A binder for this site on a LuxR-family regulatory protein from Fodinibius faced a mixed chemical problem. The largely helical surface presented several arginines and a lysine, interspersed with a glutamate, small polar groups and a tyrosine. Such side chains offer both polar tips, which are costly to strip of water, and carbon surfaces against which a partner can pack.

The target sequence was: MDREQKSSNQPSEKYTQALLKLSSREGEVLKLIIEDKTTSEIANDLHLSVRTIENHRYRICKKLNLRGRGALKRWIENVKSSTS

The starting minibinder, of 94 residues, was: MTKEELRKYQLEEAKEGIALLRSIGLDDDADEIEREVKENEDDLEKLLDLMMRIFMKVVDVMDVLSEESMKKLDKLADSVQYADRQFQELKAQQ

Folding the sequences together gives this model.
């Protein structure tokens, strides 16, 4: 569930709540996506196949109930604006 | 898992993935991928790439899938991951 923040400078509750729903590996992948790493870069950093990273991205989206093209990207932008 | 066992697994899972594409209206994609599967039945890496292509095509329309189709997508995600692992293990034995 997405909760609106009254202040854009506060730490994102959405990110904290997301980590509670994700596996440890999924959390690592999400962190790297937020750091603007590409799928190929994440695969290289974690020593996993690109296919595995795409699978983790799918599972992140499913667990966060993020459906549709660009939903994860918009979620991430919201998280980043809340923590900057 | 042997090469032949993995090949059979990939062919069966690709058939189910192609059926999923058709069930959600992606008939042109299903026809193209089915053609490529038939042309590459002996190429484990290409079959894995085709399974991955099916997966990504369905993910691309994830927001409009029924719950039944979402369950099939979950199964496909698991199948791709399993086939990828088995393929990598076979490669390591060469």

All structures and outcomes were computed rather than measured, with each mutation judged by its predicted effect on the interface.

The binder engaged mainly through helices 3 and 4. Its F55, V59, M62, L73 and A77 gathered around target Y58, while its acidic residues paired with target R51, R59, K62 and R67. Each variant was made from the template, the best design up to that point. Residues below belong to the binder unless assigned to the target.

The first variant, R7→K + D28→A + V61→I, altered helices 1, 2 and 3 at positions without steady target contact. Following these mutations, predicted binding was enhanced, and the variant became the template. The new residues also stayed clear of the target, although D84 gained a hydrogen bond to target T52. The benefit was presumably indirect and could not be assigned to one mutation.

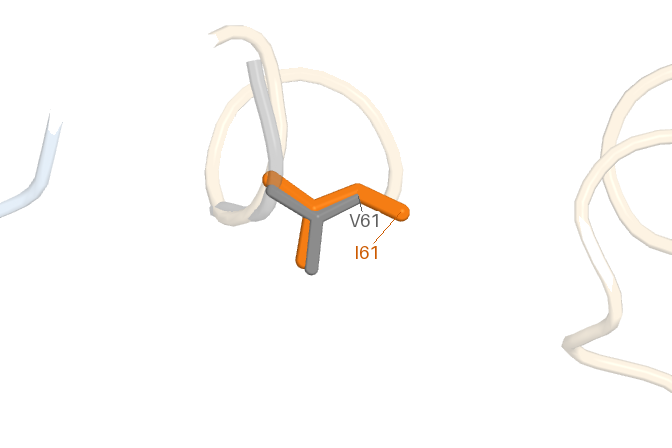
V61→I, with the old side chain gray and the new one orange; target residues, blue in other close-ups, were too distant to draw. In every panel, a dashed line is a polar contact in that particular model; the text goes by what most predictions agree on, which may be fewer bonds.

M52→D + M56→R + D84→Q replaced two helix 3 methionines, the first lying against target R51 and both against target E54, and a helix 4 aspartate that bonded to target S49, R51 and T52. This binder was predicted to underperform the template by a wide margin. D52 and R56 formed salt bridges with target R51 and E54 respectively, but Q84 made only hydrogen bonds, and D60 lost a salt bridge to target R69. The new ion pairs apparently did not repay the losses.

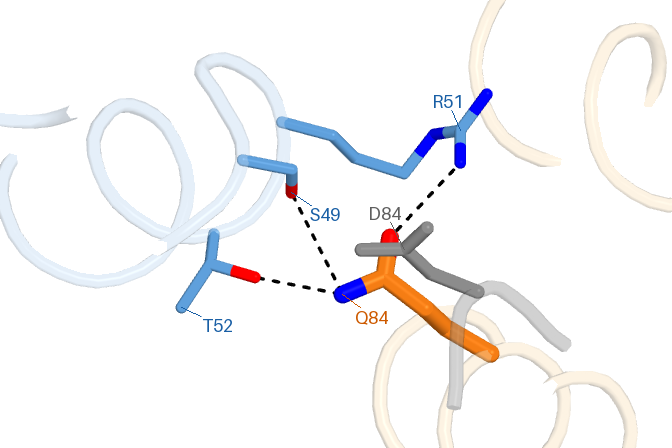
D84→Q beside target S49, R51 and T52.

E16→K reversed a helix 1 charge that had no lasting partner on the target. The result was likely on par with the template, which was retained. K16 found no partner either, consistent with a position outside the interface.

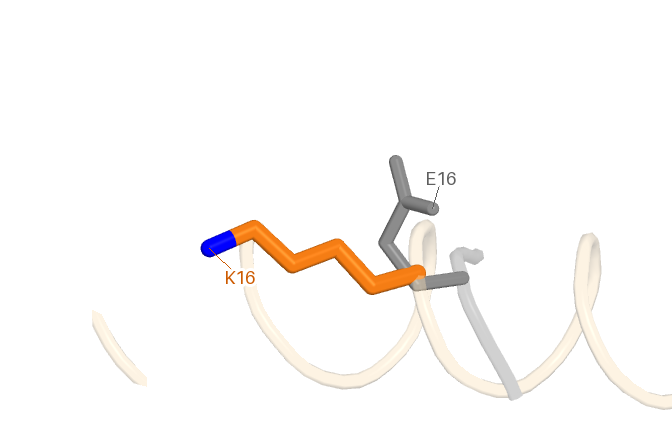
E16→K, with no target residue near enough to draw.

L48→P + Q81→F changed a helix 3 leucine resting on target R51 and a helix 4 glutamine hydrogen-bonded to target R59. Predicted binding was greatly reduced, and no reliable binding arrangement emerged. Proline can disrupt a helix and phenylalanine cannot replace an amide's hydrogen bond, so either might have been responsible.

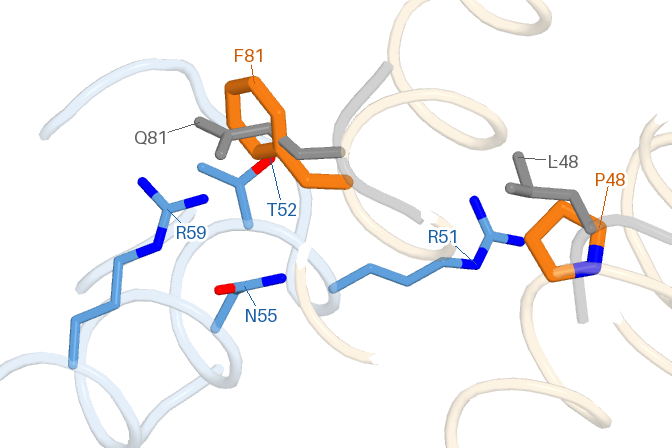
Q81→F and L48→P with target R51, T52, N55 and R59.

L20→F + L44→P + K57→I involved residues of helices 1 and 3 that did not steadily touch the target. The binder carrying them fell short of the template in modelled binding. The replacements made no steady contacts to explain this, though proline may have disturbed helix 3.

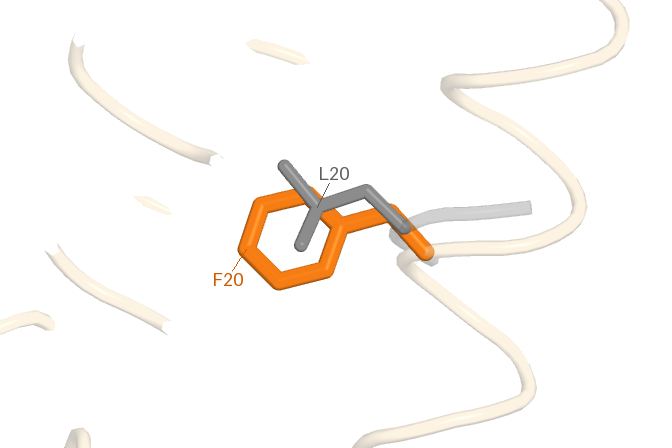
L20→F, with no target residue within drawing distance.

V59→L enlarged a helix 3 residue that lay against target Y58. This was likely a far poorer binder than the template. Leucine still touched the tyrosine, so contacts alone gave no explanation; the fit around the ring may have required valine's compact shape.

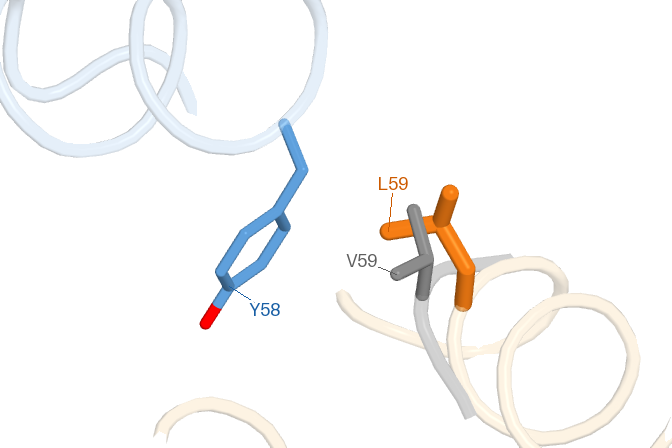
V59→L next to target Y58.

L48→D + D63→Q replaced the leucine on target R51 and a loop aspartate adjoining target R67 and G68. Following this pair, computed binding fell sharply. The binder could not be placed with confidence, leaving the cause unresolved, but adding an acid near the arginine had not sufficed to preserve the interface.

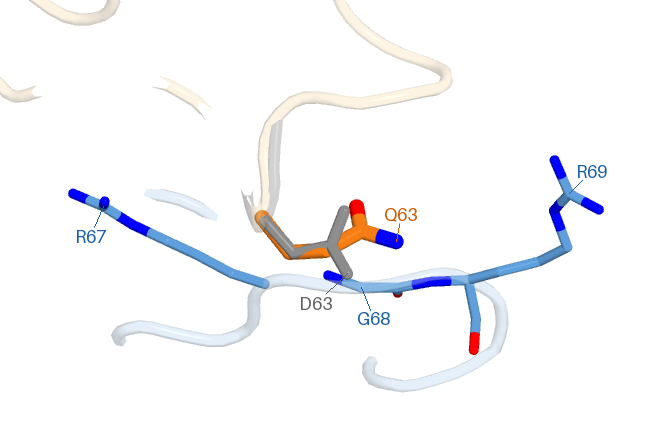
D63→Q, overlaid on the template's pose, with target R67, G68 and R69.

M56→R + L73→F + D84→E changed the methionine on target E54, a helix 4 leucine on target Y58, and the aspartate serving target S49, R51 and T52. This variant was predicted to underperform the template. R56 paired with target E54, F73 met target Y58, and E84 held target S49 and R51. However, V59 parted from target Y58 and M70 from target K62, suggesting that the bulkier F73 might have displaced its neighbours.

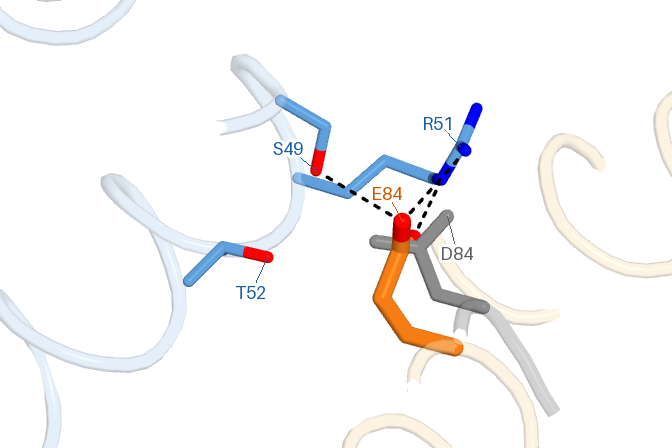
D84→E with target S49, R51 and T52.

M52→N put a small amide in place of the methionine spanning target R51 and E54. The result was likely a better binder, and it became the template. N52 remained against target R51 and added a hydrogen bond to target E54. A neutral polar group appeared well suited to a position between opposite charges.

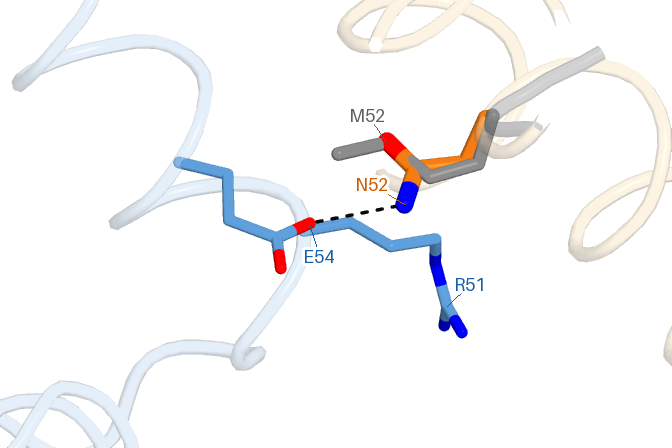
M52→N with target R51 and E54.

S79→A + D84→E, both in helix 4, replaced a serine without steady target contact and the aspartate then bonded to target S49 and R51. Predicted binding was enhanced, and both mutations were carried forward. E84 kept the hydrogen bond and salt bridge, while A79 stayed outside the interface. Both new residues favor helices more than their predecessors, which may have helped, but neither was tested alone, and E84 had earlier appeared in a poorer variant.

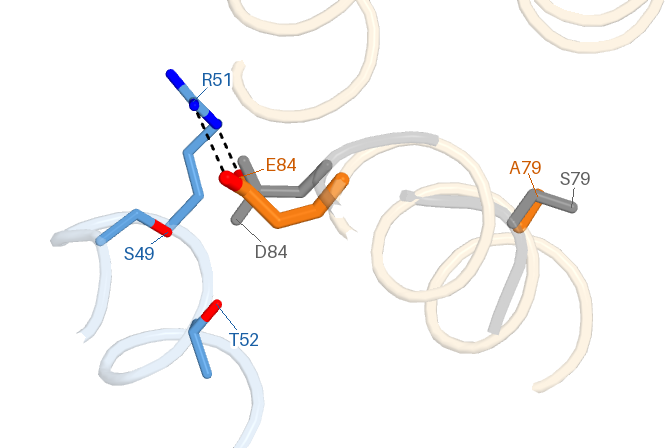
D84→E and S79→A with target S49, R51 and T52.

F55→L removed a helix 3 aromatic ring that lay against target N55 and Y58. The leucine variant trailed the template in expected binding. L55 only grazed target N55 and no longer reached target Y58, while M70 lost contact with target K62. The smaller side chain probably left the hydrophobic cluster underfilled.

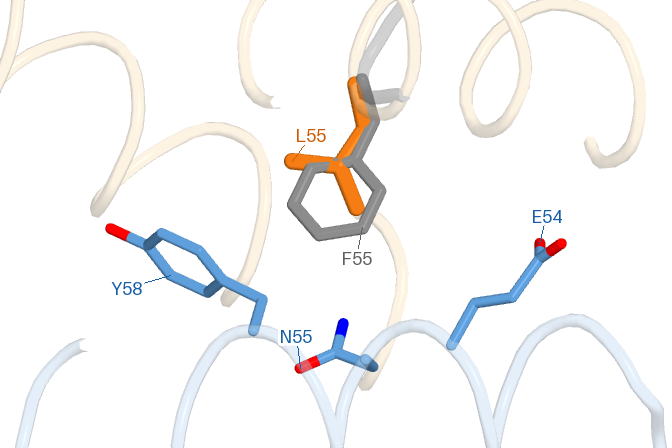
F55→L with target E54, N55 and Y58.

N52→D converted the amide that touched target R51 and bonded to target E54 into a carboxylate. This was likely a much poorer binder, for which no dependable pose was found. Aspartate has nearly asparagine's shape, but its side chain cannot donate the hydrogen bond and would probably repel target E54. The same conflict may have burdened the earlier variant containing D52.

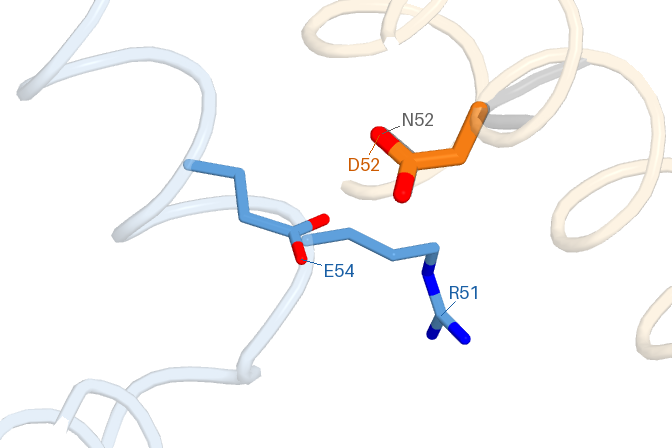
N52→D, overlaid on the template's pose, with target R51 and E54.

L65→M + E84→A changed a loop leucine that brushed target R67 and the glutamate linking target S49 and R51. Following these mutations, modelled binding was greatly reduced. Neither new residue held a steady contact, and Q81 exchanged its hydrogen bond to target R59 for packing against target N55. Loss of the acidic anchor was the more plausible cause, although it was not isolated.

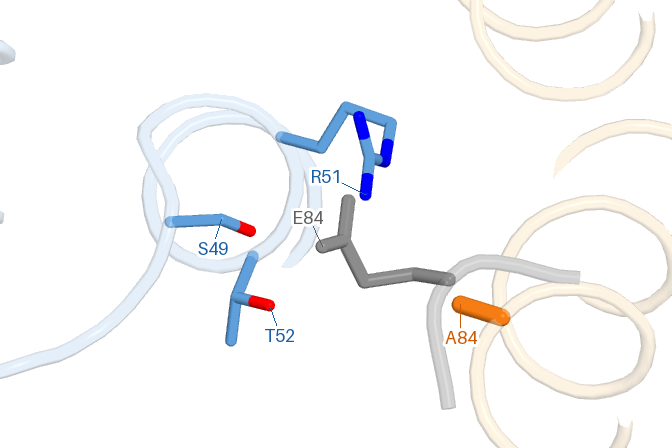
E84→A with target S49, R51 and T52.

M70→F introduced a ring where a helix 4 methionine rested on target K62 and R67. This binder roughly matched the template in predicted binding and was not adopted. F70 touched the same residues, suggesting that their flexible side chains could accommodate either hydrophobic shape.

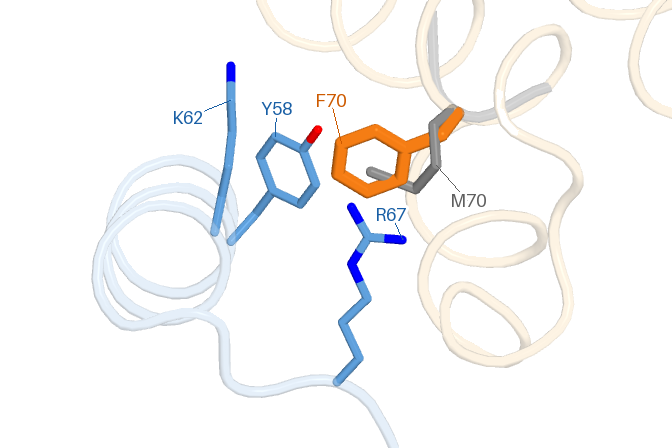
M70→F with target Y58, K62 and R67.

V80→Y enlarged a helix 4 residue in marginal contact with target N55. The result was likely a far poorer binder than the template. Y80 made no lasting target contact, and losing so slight a touch hardly explained the decline; the ring may have been difficult to accommodate at the interface edge.

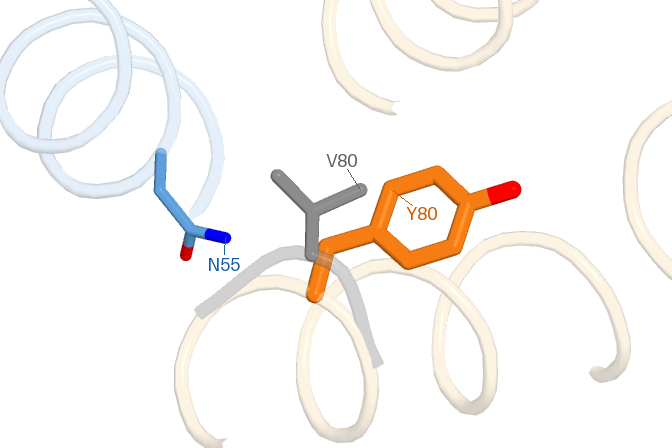
V80→Y near target N55.

L48→G + D60→E, both in helix 3, removed the side chain resting on target R51 and lengthened the acid paired with target R69. Computed binding was severely reduced. G48 made a backbone hydrogen bond to target R51, but E60 scarcely met target R69, and Q81 again left target R59 for target N55. Lost packing, glycine's flexibility and the broken salt bridge could each have contributed.

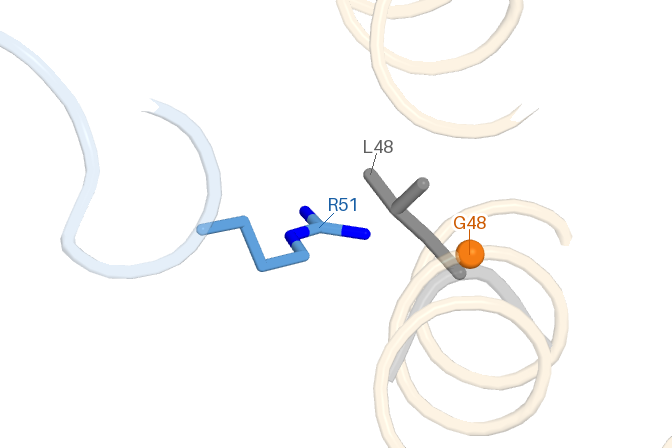
L48→G beside target R51.

L48→Q + A77→D changed the same leucine and a helix 4 alanine that sat against target Y58, its backbone hydrogen-bonded to target N55. This binder was predicted to fall far below the template. The pose shifted: D77 touched target Y58 and paired with target R59 and K62, while D74 and D78 gained salt bridges to target R67 and K62 respectively. Meanwhile Q48 made no steady contact, and the links from D49, N52 and D63 to target R51, E54 and R67 were lost. The added charge may have drawn the binder into a less favorable register.

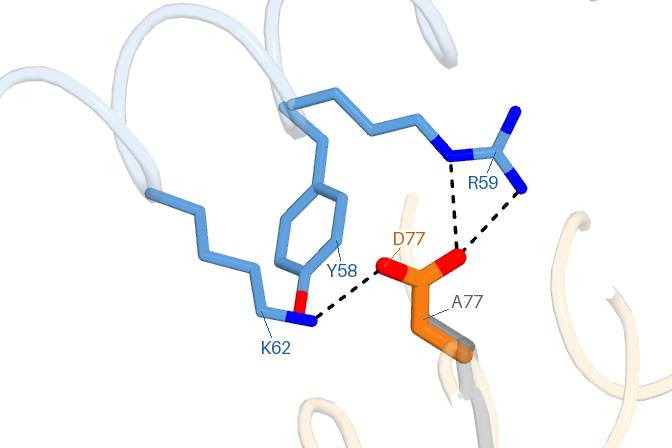
A77→D, with the template overlaid on the new pose, beside target Y58, R59 and K62.

L48→M + F55→K + L73→E replaced the leucine on target R51 and two hydrophobic neighbours of target Y58. This was likely a much poorer binder, and its placement on the target was uncertain. Burying charges around the tyrosine was probably costly, although the three effects could not be separated.

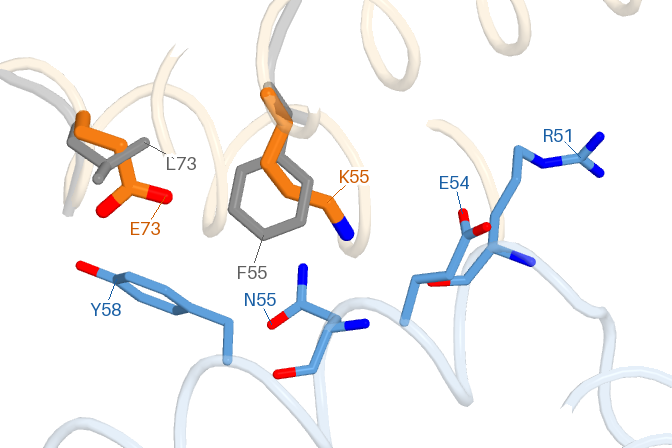
F55→K and L73→E, overlaid on the template's pose, with target R51, E54, N55 and Y58.

The best design overall carried R7→K + D28→A + M52→N + V61→I + S79→A + D84→E. It had a confidently modelled interface and was predicted to bind far better than the starting design.

Its sequence was: MTKEELKKYQLEEAKEGIALLRSIGLDADADEIEREVKENEDDLEKLLDLMNRIFMKVVDIMDVLSEESMKKLDKLADAVQYAERQFQELKAQQ

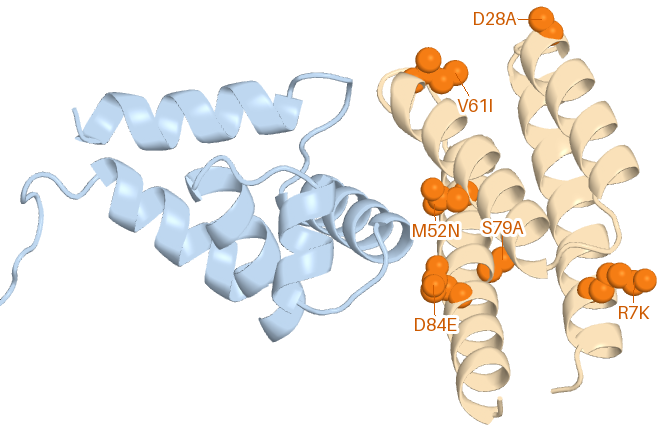
The final complex, with the target pale blue, the binder pale orange and side chains differing from the start as orange spheres.

The predictions favored a closely fitted hydrophobic cluster around target Y58, built from F55, V59, M62, L73 and A77. Leucine was inferior both to the aromatic ring at position 55 and to the compact valine at 59, whereas position 70 accepted methionine or phenylalanine. Around this cluster, acids met the target's basic residues: D49 and E84 at target R51, D60 at target R69, D74 at target K62, and D78, supported by Q81, at target R59. The one isolated gain came from a neutral hydrogen-bond donor, N52, facing target E54.

The predictions disfavored aspartate at position 52 and tyrosine at 80. Less directly, combined mutations argued for keeping leucine at 48 and an acid at 84, and for avoiding proline in helix 3 and new charges in the hydrophobic cluster. Even on this basic surface, negative charge appeared useful only where it spared the packing and avoided the target's own glutamate.